Nanobody side chains at a helical surface of TrkA

The surface covered by this binder is mostly helical, with a few loop residues, and it mixes nonpolar side chains with polar and charged ones. It belongs to TrkA, a protein of the bacterial Trk potassium uptake system, and the binder is a nanobody (VHH).

Target sequence: MRIVIVGCGRVGAKLAADFADEGHQVSVVDLRQTAFRRLPQGFRGQLVLGTGIDEDVLRNAGIQEADVFIAVTDNDNTNIMAAQIAQVIYQVPKVILRIYDPERAEIYRDLGLTVICPTRTVSEMIEEAVRNHVASGESR

Starting nanobody: QVQLQESGGGLVQPGGSLRLSCAASGSISSFFILGWYRQPPGKQREWVATILKSGSTYYADSVKGRFAISRDNAKNTVYLQMNDLKPEDTAVYYCNAPSISSDSWGQGTQVTVSS

Every structure here is computed, and every effect on binding is a judgement of a modelled interface, not a measurement. Residues are numbered sequentially along each chain, not by an antibody scheme. Each mutant is made from the best design so far, the incumbent, and compared with it. All replacements are in the binder, whose variable loops are CDR1, CDR2 and CDR3.

What follows from L to F at position 52 in CDR2, together with P to E at position 98 in CDR3?

Prediction: The mutant comes out about level with the starting design, which remains the incumbent. Neither can be placed reliably on the target, so there are no contacts to interpret.

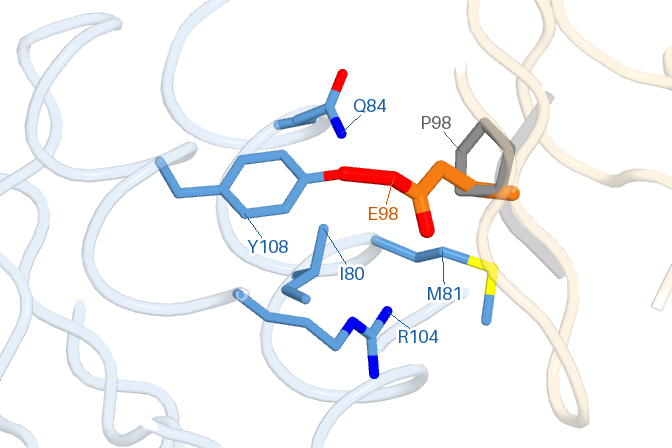
P to E at position 98 is shown with the old side chain gray, the new one orange, and target residues I80, M81, Q84, R104 and Y108 blue. Dashes in these pictures mark polar contacts in a single prediction; the text counts only contacts that most of the models share.

How does S to Y at position 99 in CDR3 fare?

Prediction: This mutant is expected to be a weaker binder and is set aside. Tyrosine is much bulkier than serine, but without a dependable model of either complex the cause is unclear.

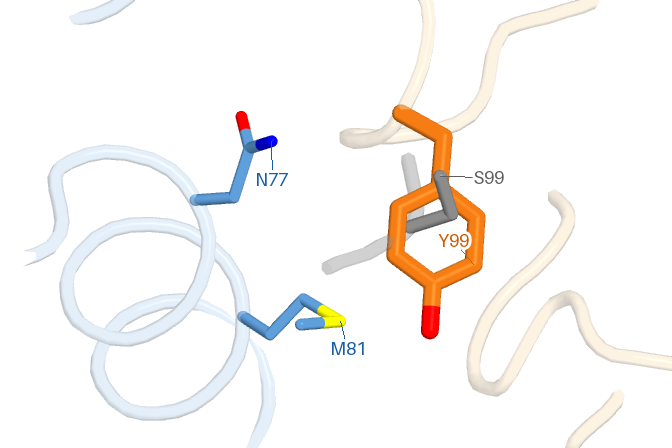
S to Y at position 99 appears with target residues N77 and M81.

Does I to L at position 100 in CDR3 make a difference?

Prediction: The modelled interaction is essentially unchanged, and the starting design stays. The two side chains are alike in size and chemistry, and the binder's placement is uncertain with either.

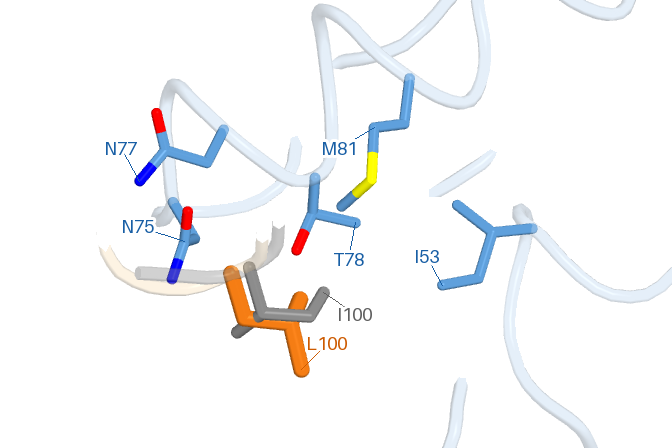
I to L at position 100 is drawn with target residues I53, N75, N77, T78 and M81.

What happens with P to L at position 98?

Prediction: The mutant comes out far ahead in the prediction and becomes the incumbent. The binder now has a well-defined position, with its L98 lying against target residues N77, I80 and M81. Leucine probably suits this largely nonpolar patch. Removing proline may also free the backbone, although the earlier mutant with glutamate here, which also changed position 52, brings no gain.

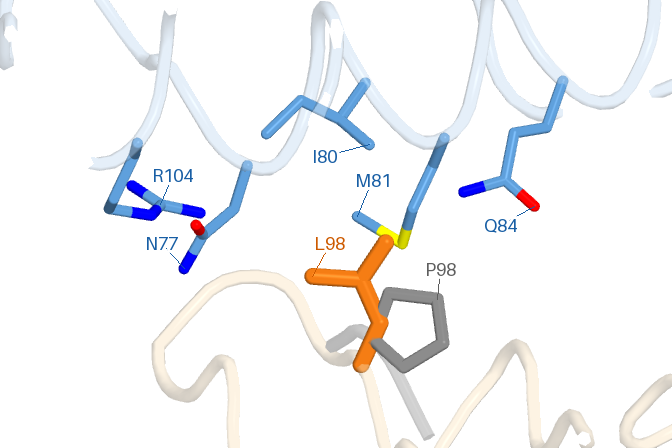
P to L at position 98 appears with target residues N77, I80, M81, Q84 and R104.

What is the effect of I to A at position 33 in CDR1, paired with I to P at position 100?

Prediction: The modelled interaction gets weaker, so neither replacement is kept. Binder I33 rests against target M81 and Q84, whereas alanine only grazes Q84. At position 100, proline keeps target M81, loses I53 and makes its backbone hydrogen bond with N75 instead of N77. Binder W105 also parts from target L111. Reduced packing is a likely cause, though neither replacement can be singled out.

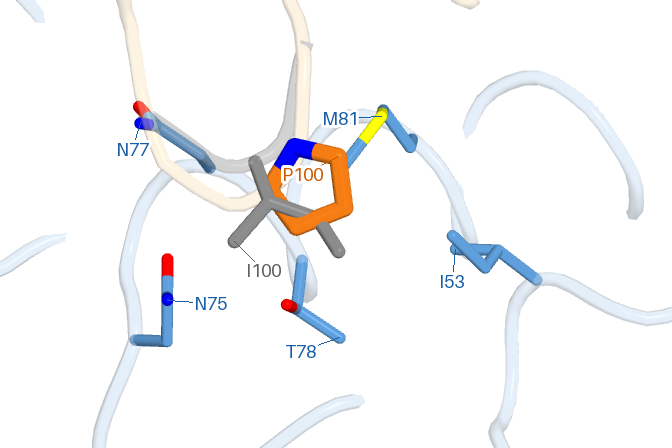
I to P at position 100 is shown with target residues I53, N75, N77, T78 and M81.

How does the design respond to F to I at position 32 in CDR1, plus S to F at position 99?

Prediction: It falls far behind in the prediction, and the incumbent stands. Beforehand, binder F32 covers target I53, M81 and I85, and the backbone of binder S99 hydrogen-bonds to target N77. Afterwards the nanobody has no reliable placement. A ring at position 99 may be hard to accommodate, as the tyrosine mutant suggests, but position 32 could contribute too.

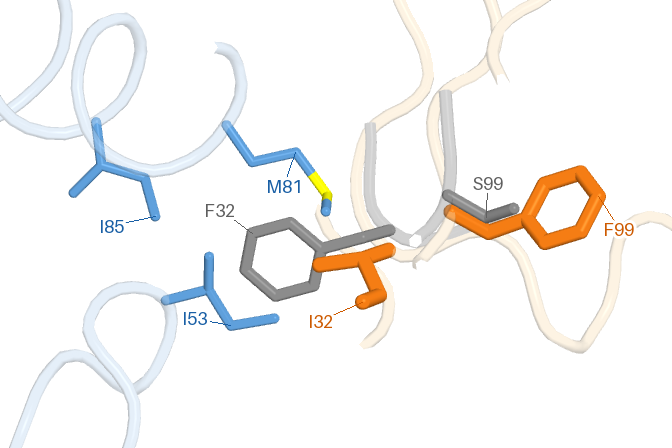
F to I at position 32 and S to F at position 99 appear with target residues I53, M81 and I85.

What about L to H at position 52?

Prediction: A weaker binder is expected, and leucine stays. Leucine only brushes target E55 and I89, while histidine sits more fully against I89. That contact does not explain the loss, though partly burying a polar ring might carry a cost.

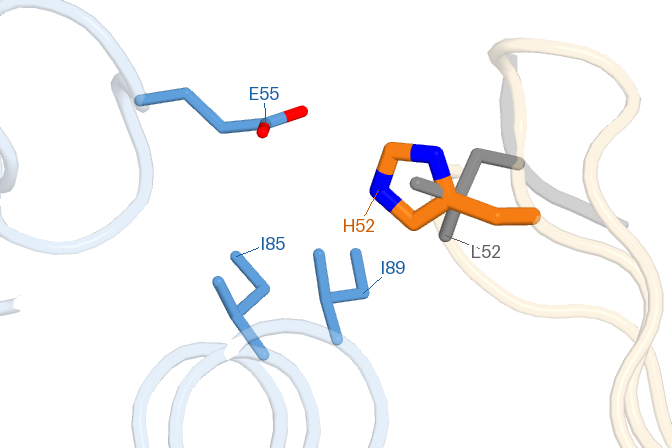
L to H at position 52 is drawn with target residues E55, I85 and I89.

Where does L to F at position 98, with S to T at position 101 in CDR3, leave the design?

Prediction: It comes out behind in the prediction and is dropped. Phenylalanine keeps target I80 and M81 and reaches Q84 and Y108, but gives up N77. Position 101 hardly meets N77 either way. Elsewhere, binder I33 trades target Q84 for I85, and binder L52 closes on target E55 and I89, while binder F32 and Y58 lose target I85 and V88, respectively. The larger ring may be shifting the whole interface, although its effect is not isolated.

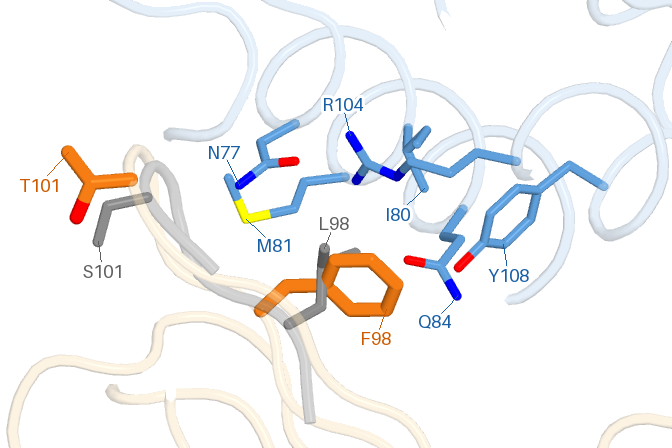
L to F at position 98 and S to T at position 101 appear with target residues N77, I80, M81, Q84, R104 and Y108.

What comes of N to Y at position 96 and S to T at position 99, both in CDR3?

Prediction: The modelled interaction weakens, leaving the incumbent in place. Binder N96 scarcely reaches target Y108, whereas tyrosine lies against it and hydrogen-bonds to both Q84 and Y108. Threonine preserves the backbone bond to target N77, binder S101 gains one, and binder L52 settles against target I89. However, binder I33, L98 and D103 lose their packing with target M81, N77 and R104, respectively. The new bonds apparently fail to repay the disturbed fit.

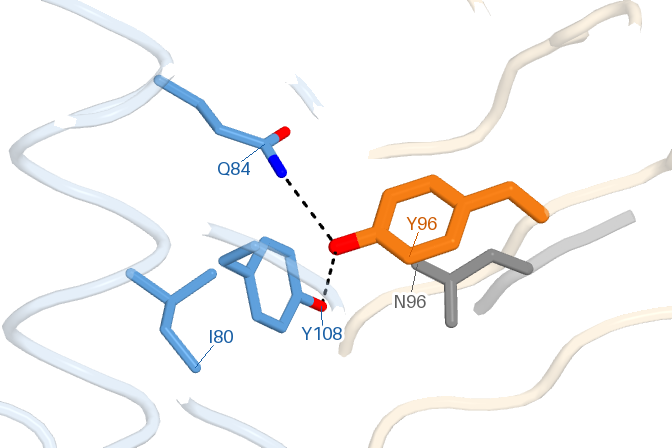
N to Y at position 96 is shown with target residues I80, Q84 and Y108.

How do F to N at position 32 and I to E at position 100 fare together?

Prediction: This mutant is expected to be a stronger binder and takes over as the incumbent. Asparagine retains target M81 but lets go of I53 and I85, and binder I33 loses target Q84. Glutamate lies against target I53 and M81 as isoleucine does, presumably through its methylene groups, and its backbone now bonds to N75 as well as N77. Better backbone anchoring may outweigh the lost packing, but the gain belongs to the pair.

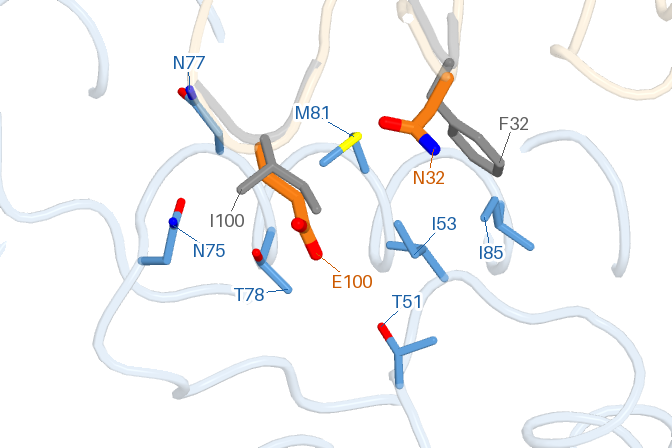
F to N at position 32 and I to E at position 100 appear with target residues T51, I53, N75, N77, T78, M81 and I85.

What does S to W at position 99 do?

Prediction: The mutant trails the incumbent in the prediction, so serine stays. Tryptophan loses the backbone bond to target N77 and only skims N77 and M81. Binder E100 comes away from target I53 and M81, and binder L98 exchanges target N77 for Q84. New hydrogen bonds, from binder Y58 to target E55 and from the binder's S101 backbone to N77, seem not to compensate. The bulky ring probably displaces the loop.

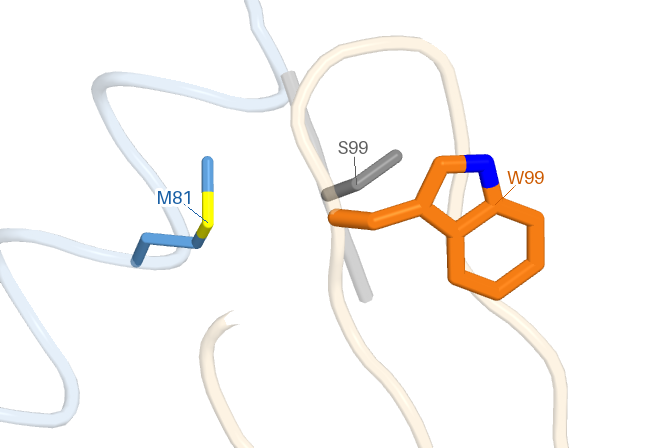
S to W at position 99 is drawn with target residue M81.

What results from L to I at position 98, combined with D to N at position 103 in CDR3?

Prediction: The modelled interaction gets stronger, and both replacements pass into the incumbent. Isoleucine meets the same target residues as leucine: N77, I80 and M81. Asparagine keeps the hydrogen bond to target Y108 but loses aspartate's packing and salt bridge with R104. These contacts do not account for the gain, though they suggest that the salt bridge is dispensable.

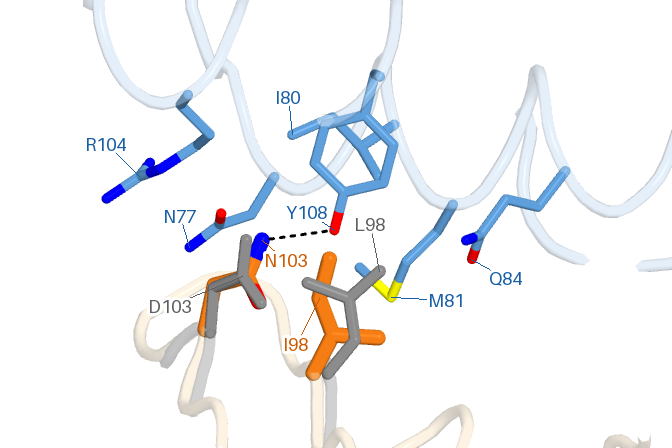
L to I at position 98 and D to N at position 103 appear with target residues N77, I80, M81, Q84, R104 and Y108.

How does I to M at position 33 compare?

Prediction: It comes out ahead in the prediction and is carried forward. In the incumbent, binder I33 touches target M81 and I85, while methionine touches only M81. The contacts alone offer no explanation, but a flexible, unbranched chain may fit more comfortably there.

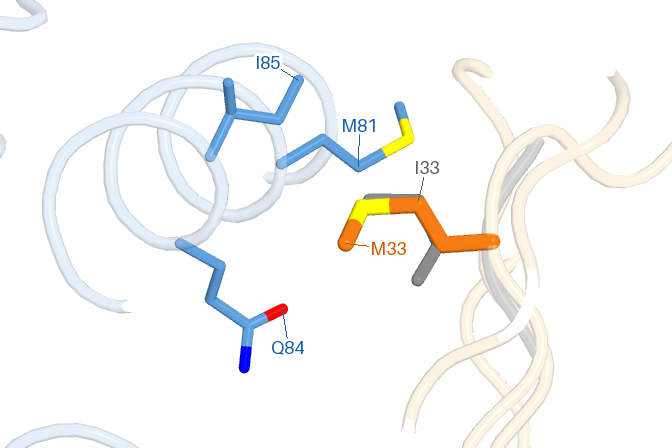
I to M at position 33 is shown with target residues M81, Q84 and I85.

What happens with L to K at position 52 and N to M at position 103?

Prediction: A far weaker binder is expected, and the pair is discarded. In the incumbent, binder L52 lightly touches target E55 and I89, and binder N103 hydrogen-bonds to target Y108. The mutant cannot be positioned with any certainty. Removing the polar group that bonds to Y108 could be responsible, as could placing a charge near nonpolar I89.

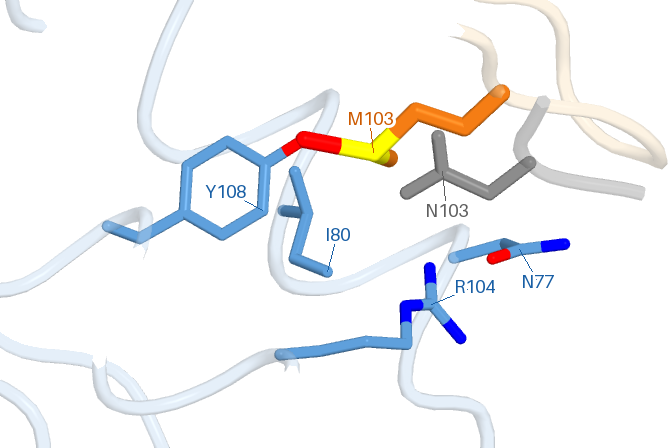
N to M at position 103 is drawn with target residues N77, I80, R104 and Y108.

What is the effect of N to Y at position 32?

Prediction: Expected binding stays about the same, and the incumbent is retained. In this background, asparagine and tyrosine both rest against target I53 and M81, so the ring seems to add little.

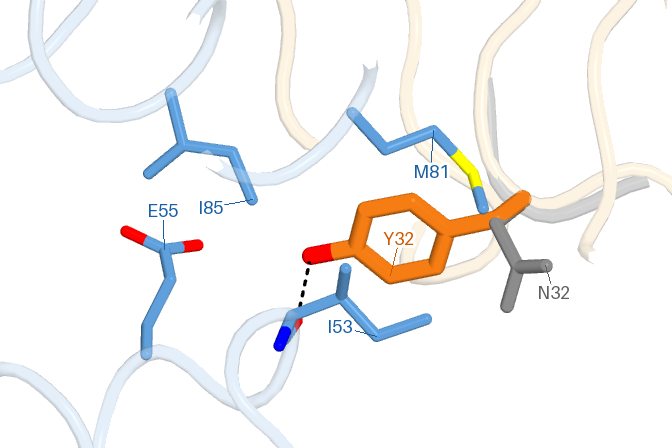
N to Y at position 32 appears with target residues I53, E55, M81 and I85.

The best design overall carries N32, M33, I98, E100 and N103. It comes out far ahead of the starting design in the prediction, with a confidently modelled interface.

Final nanobody: QVQLQESGGGLVQPGGSLRLSCAASGSISSFNMLGWYRQPPGKQREWVATILKSGSTYYADSVKGRFAISRDNAKNTVYLQMNDLKPEDTAVYYCNAISESSNSWGQGTQVTVSS

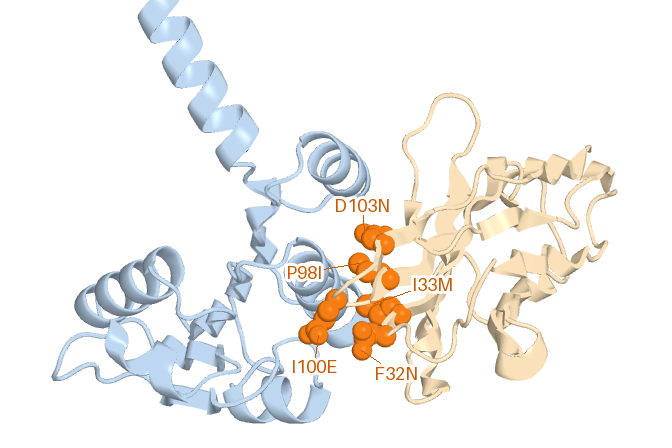
The whole final complex shows the target in pale blue, the binder in pale orange, and side chains that differ from the start as orange spheres.

For this target, the predictions favor a CDR3 seated on the helical patch of N77, I80 and M81. The clearest preference is for a medium-sized aliphatic side chain, leucine or isoleucine, at binder position 98. Beside it, they favor a small serine at 99 and accommodate glutamate at 100, with backbone hydrogen bonds to target N77 and, from position 100, N75. A polar residue at 103 bonds to target Y108 and need not be charged.

In CDR1, flexible methionine is favored at position 33 against target M81, while position 32 accepts asparagine or tyrosine. Binder Y58 in CDR2 covers target I89. Framework residues, never varied here, complete the modelled interface: binder Y37 hydrogen-bonds to target Q84, binder Y37 and R45 meet target L111, binder Q44 and W47 meet target D110 and V88, respectively, and binder W105 lies against target I107 and Y108.

The predictions argue against proline at binder position 98, aromatic rings at 99 and histidine at 52. Evidence from pairs alone also cautions against rings at 96 or 98, alanine at 33 with proline at 100, and lysine at 52 with methionine at 103. Overall, they favor preserving the fit around target N77 and M81 over adding contacts that disturb it.